# Shaping a minibinder against a PfkB domain protein

The binder covered a patch of helices, short strands and loops on a PfkB domain protein from Thermodesulfobacteriota, a surface where exposed hydrophobic side chains lay among acidic and polar ones. All structures and binding changes described here were computed, and none was measured.

The target sequence: MKQLFIAGIGEILFDVLADSEEIGGAPVNFAYHAGRLGADGAAISTLGDDDRGRRATYELMNRELCLSGVSIDPDHETGYVEARLDDQGVATYYFPDDIAWDHLKLNDTAMGFAAQVDAVCFGTLAQRSTESRKAIHTFLDTAPQALKVYDMNLRQNFYSKEIIAESIERADVLKLNDDEIKVIAPMLGLGSSERDMLKTLHDNFGLKCSVLTRGDKGSLIITEDNEIDHPGIEVKEISDTIGAGDSFTAAVTIGLLLGHSLKDISDHANRLAAHVCSCKGAMPAIPAKFKLIK

The starting minibinder, 75 residues long: MRKELLKKFSKEEQEEIMKYIELAFGRESGTDEDVLVLHRKFIKLYKKNLNDKEREKFVEEIFDEREEELRKKKR

In the starting model, the binder's loop residue F25 lay against target T57, V70 and I72. Its helix 3 ran from target F113 past D40 to E64, and helix 4 set F63 against target G53, R54, T57 and I72. Each step mutated the best design so far and was compared with it. Below, target residues are labeled as such, and all others belong to the binder.

## The loop and its neighboring helices

Step 1, D34E+V35I+D52K+K74L, reduced predicted binding. I35 in helix 3 met target F113 just as valine had, and the other mutated residues had little or no contact. F25 lost its hold on target T57, V70 and I72, a change the mutated sites do not readily explain.

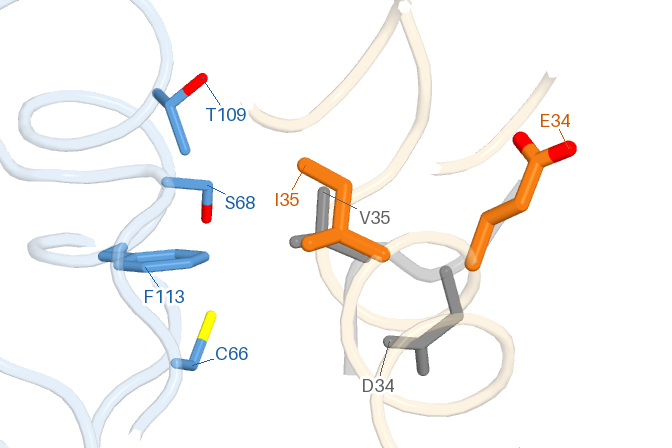
V35I and D34E near target C66, S68, T109 and F113, with old side chains in gray, new ones in orange and target residues in blue. In every panel, a dashed line is a polar contact in that particular model; only those that persist from model to model count as bonds in the text.

Y20Q+A24L+Y46W+V59N made a poorer predicted binder in step 2. V59 in helix 4 had rested against target R54, T57 and Y58, whereas the polar asparagine turned to target M61 and N62. The bulkier W46 also moved to target N62. The binder sat differently overall, with F25 displaced toward target M61.

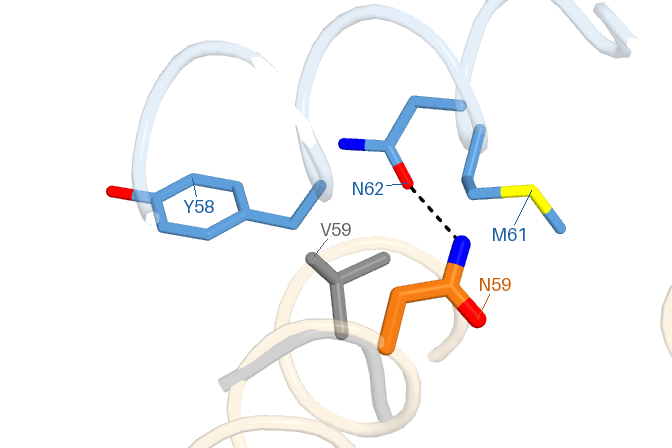
V59N beside target Y58, M61 and N62, with the old binder overlaid on the new pose.

In step 3, Y46M+D52M was predicted to destabilize the complex. Neither methionine made lasting contact, so the Y46 ring's contact with target M61 went unreplaced. The binder moved, and G26 lost its backbone hydrogen bond to target S68. A flexible chain may be a poor substitute for a ring at position 46.

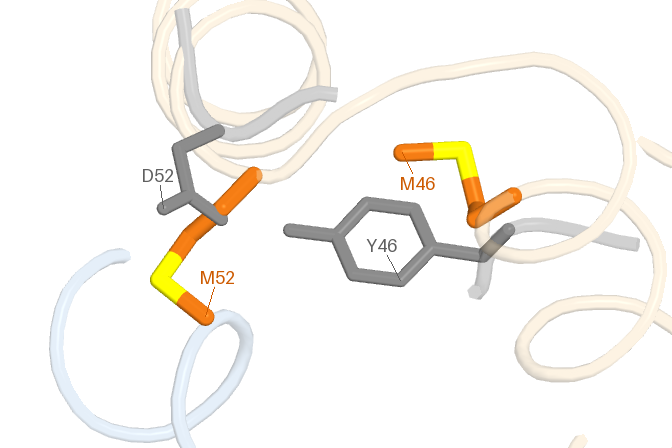
Y46M and D52M with the old binder overlaid on the new pose and no target residue near enough to draw.

Predicted binding fell sharply with step 4, L23Q+F25A+F42L+D52Y. Alanine could not reach the target T57, V70 and I72 surface that F25 had covered, and the G26 backbone bond disappeared. A new backbone hydrogen bond from Q23 to target T109 apparently did not compensate.

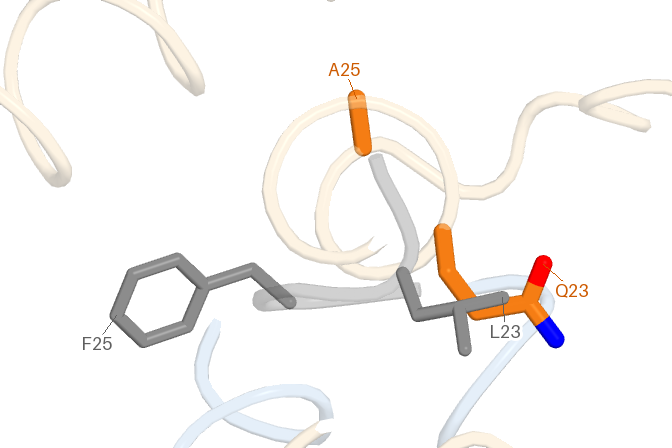
F25A and L23Q with the old binder overlaid on the new pose and no target residue within drawing range.

Step 5, L23A+A24L+F25A+R40I, gave a much poorer predicted binder. L24 reached target L67 and S68, but I40 could not reproduce the arginine's salt bridge to target D40 or its hydrogen bond to target Q3. Position 25 again lost contact. Two large drops sharing F25A suggest that the ring matters, though neither isolated it.

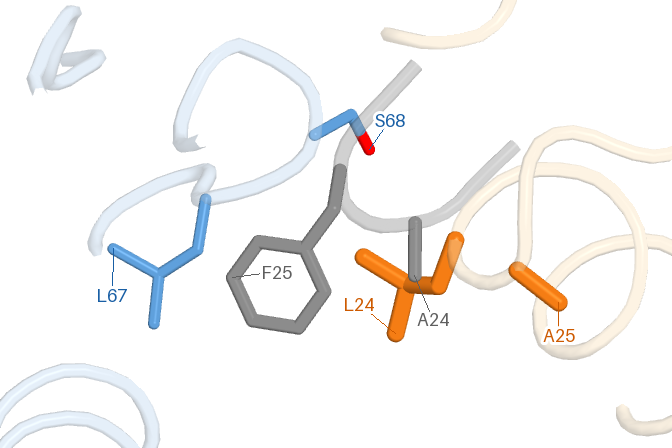
F25A and A24L with target L67 and S68, the old binder overlaid on the new pose.

## Helix 4 and the far end of helix 3

A24H+F63Q, in step 6, was predicted to destabilize the complex greatly. H24 gained a hydrogen bond to target S68, and Q63 gained one to target T57. However, glutamine gave up the phenylalanine's contacts with target D49, G53 and I72, and F25 came away too. A slim polar chain probably fills this site less well than a broad ring.

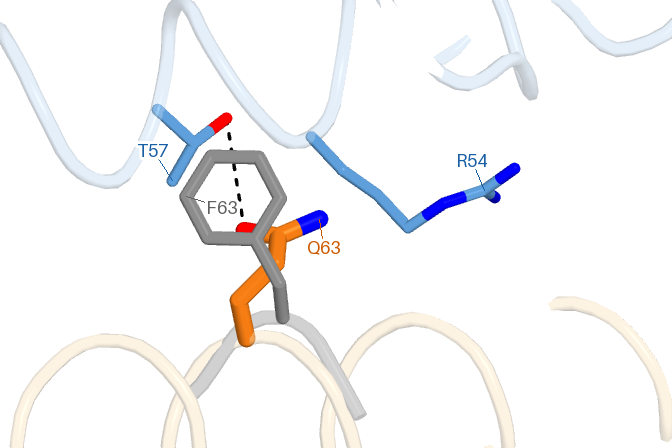
F63Q beside target R54 and T57, with the old binder overlaid on the new pose.

With E12K+Y46F in step 7, predicted binding was reduced. Position 12 stayed clear of the target, and F46 touched target M61 as tyrosine had. F25 left target V70 and I72 and the G26 backbone bond broke, but the local contacts do not show why. The starting sequence remained the best design so far.

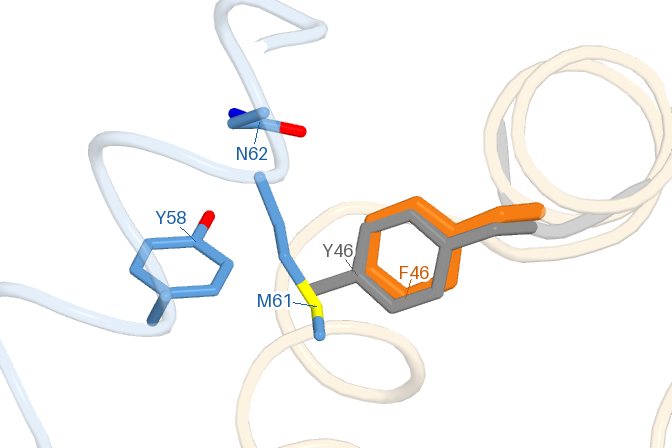
Y46F with target Y58, M61 and N62.

Step 8, H39N+I43S+D52E+E67V, improved predicted binding. In helix 3, the smaller N39 kept the hydrogen bond to the backbone of target E64, and S43 still touched that residue. In helix 4, E67 had been close to the likewise negative target D49, while valine settled against target D49 and I72. Trading repulsion for nonpolar contact is a plausible reason for the gain, though it was not tested alone. All four mutations were carried forward.

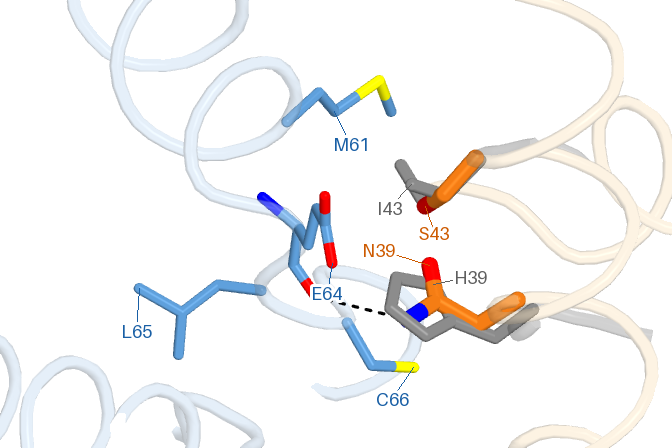
H39N and I43S near target M61, E64, L65 and C66.

## Around target L67 and S68

L23F+A24T produced a better predicted binder in step 9, and both mutations were kept. At the end of helix 2, F23 lay against target S68 and T109, replacing a backbone hydrogen bond to the serine. A24 had only grazed target S68, but threonine hydrogen-bonded to it and touched target L67. These gains apparently outweighed the loss of the G26 bond and of F25's contacts with target V70 and I72.

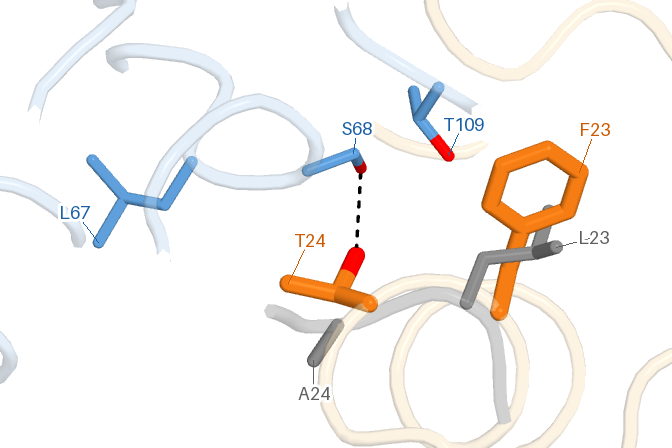
A24T and L23F against target L67, S68 and T109.

## Helices 3 and 4 along the target's polar side chains

Step 10 introduced Y46F+K47F, and predicted binding dropped. Y46 had by then been hydrogen-bonded to target N62, which phenylalanine could not match. F47 lay against target N62 and E64 but forfeited the lysine's hydrogen bond to the former's backbone and salt bridge to the latter. This polar edge probably suits polar partners.

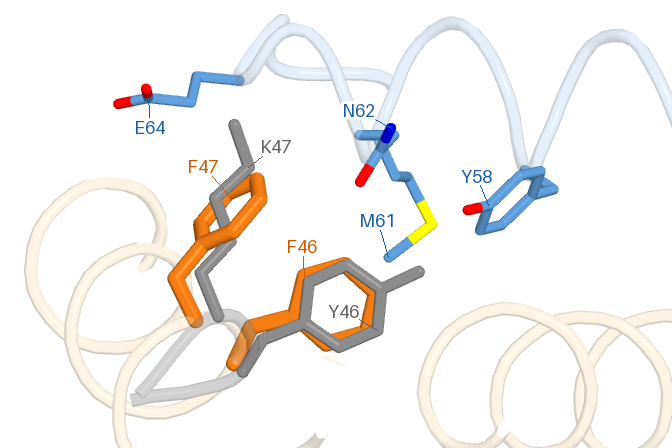
K47F and Y46F near target Y58, M61, N62 and E64.

L36F+F63Q was predicted to destabilize the complex in step 11. F36 in helix 3 kept target F5 and D40, left target C66, and reached target A42, F113 and V117. Q63 once more lost target D49, G53 and I72. The shared loss with step 6 points to F63 as important, although F36 may also have contributed.

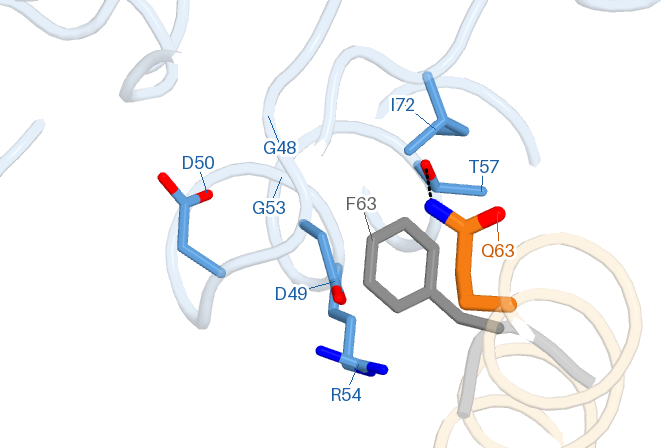
F63Q among target D49, G53, R54, T57 and I72.

In step 12, M1S+D32T+V59A+R71K was predicted to stabilize the complex. D32, early in helix 3, had made no regular contact. Threonine nestled against target F5, F113 and Q116 and hydrogen-bonded to the backbone of target G112, so a small uncharged residue seems to suit this aromatic corner. A59 still met target T57 and Y58, K71 preserved a salt bridge with target D49, and S1 stayed away. The loop also rearranged, with F25 forming a backbone bond to target L67. All four mutations joined the best design so far, with the credit unresolved.

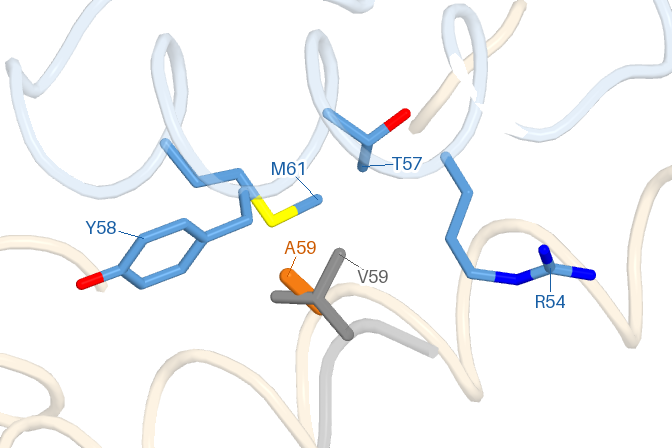
V59A facing target R54, T57, Y58 and M61.

A much poorer predicted binder came from step 13, R40N+F42L+E52D+R55N. N40 could hydrogen-bond to target D40 but lacked the charge for a salt bridge, and the shorter N55 lost the arginine's hydrogen bond to target N62. Positions 42 and 52 had been marginal, making the two arginines the likelier cause.

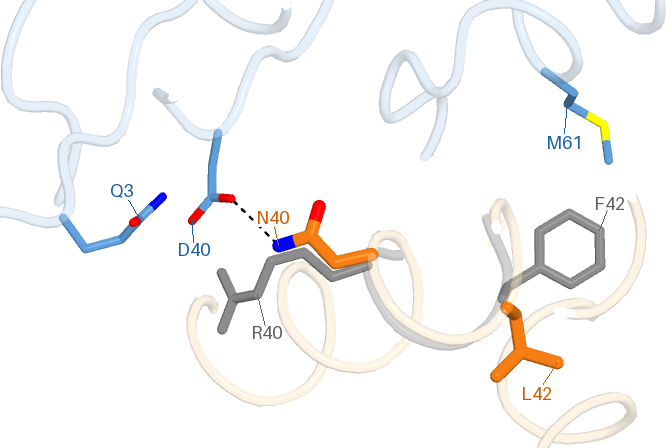
R40N and F42L with target Q3, D40 and M61.

## Backbone bonds and nonpolar edges

Step 14, G26K+N39Q+E56Q+E60R, greatly reduced predicted binding. K26 lost the backbone bond to target S68, perhaps because the loop needs glycine's flexibility. Q39, one carbon longer than asparagine, missed the backbone of target E64. R60 stayed against target R54, now pairing positive with positive, while Q56 still touched target Y58.

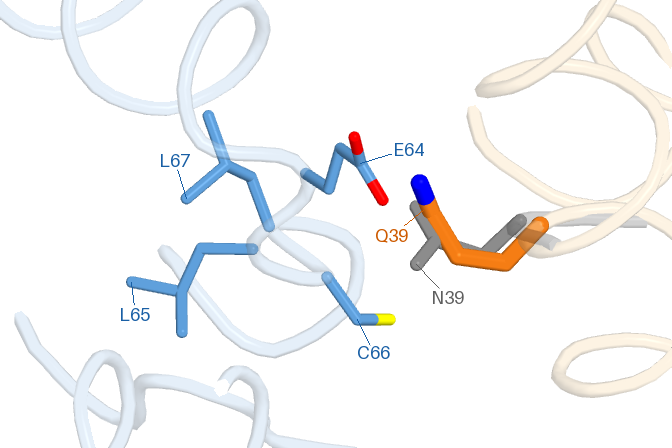
N39Q beside target E64, L65, C66 and L67.

The mutations of step 15, V35L+L36H+V67N+L70Y, were predicted to destabilize the complex substantially. L35 and Y70 extended their reach, and H36 and N67 formed hydrogen bonds to target D40 and D49, respectively. Yet H36 left target C66, and F25 left target T57. Polar groups beside target F5 and I72 may have cost more in shed water than their bonds returned.

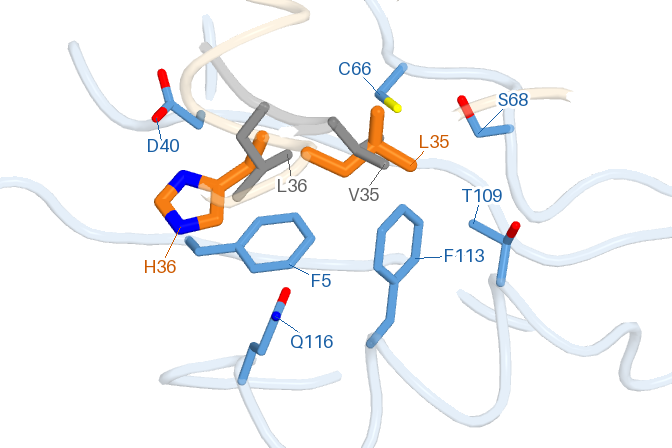
L36H and V35L near target F5, D40, C66, S68 and F113.

Predicted binding was essentially unchanged by S10T+N39Y+Y46F+R66N in step 16, and the mutations were not kept. Y39 retained the bond to the backbone of target E64 and spread onto target D40 and L65. Meanwhile L36 lost target D40 and C66, and N66 lost the arginine's contact with target I72, so gains and losses may have canceled. F46 held target M61, showing that the tyrosine hydroxyl could be spared in this combination.

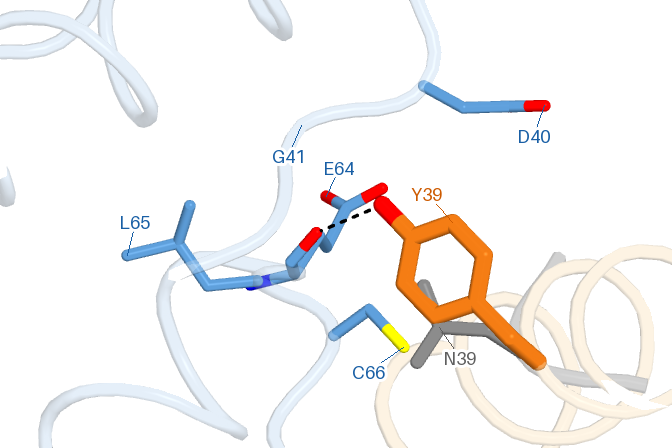
N39Y with target D40, G41, E64, L65 and C66.

Step 17, K47F+L70Q, made a far poorer predicted binder. As in step 10, F47 sacrificed the polar links to target N62 and E64. Q70 stayed on target I72 and added a hydrogen bond to its backbone, which apparently could not make up the loss.

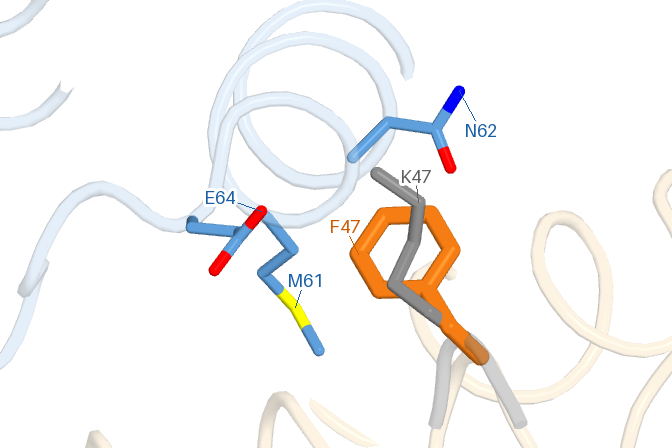
K47F beside target M61, N62 and E64.

## What this surface wants

The overall best was the design from step 12, a far better predicted binder than the start, with a confidently modeled interface. It carried M1S+L23F+A24T+D32T+H39N+I43S+D52E+V59A+E67V+R71K.

Its sequence: SRKELLKKFSKEEQEEIMKYIEFTFGRESGTTEDVLVLNRKFSKLYKKNLNEKEREKFAEEIFDERVEELKKKKR

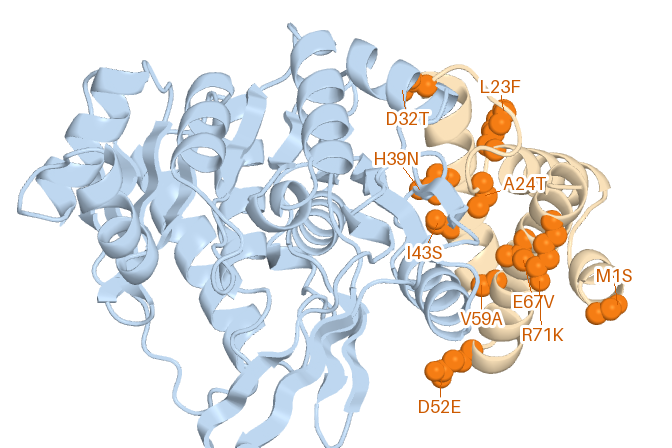
The whole final complex, with the target in pale blue, the binder in pale orange and side chains that differ from the start as orange spheres.

Because mutations came in groups, preferences at single positions remain inferences. The predictions favor aromatic rings at binder positions 25 and 63, covering target T57 and I72, and a glycine at 26 that lets the loop pair with the target backbone at L67 and S68. F23 and T24 helped as a pair, although their side-chain contacts did not persist in the final model.

Around these anchors, the predictions favor compact, uncharged residues: T32, V35 and L36 at the target's F5 and F113 corner, A59 against target T57 and Y58, and V67 beside target D49 and I72. Position 39 seems to need a side chain that reaches the backbone of target E64, as histidine, asparagine and tyrosine did. Positive charges suit positions 40, 47 and 71, opposite target D40, E64 and D49.

The changes to avoid are shrinking the aromatic anchors, removing the charge at 40 or 47, and placing like charges together. Extra hydrogen bonds often accompanied poorer predicted binding when they came at the expense of nonpolar contact or a salt bridge.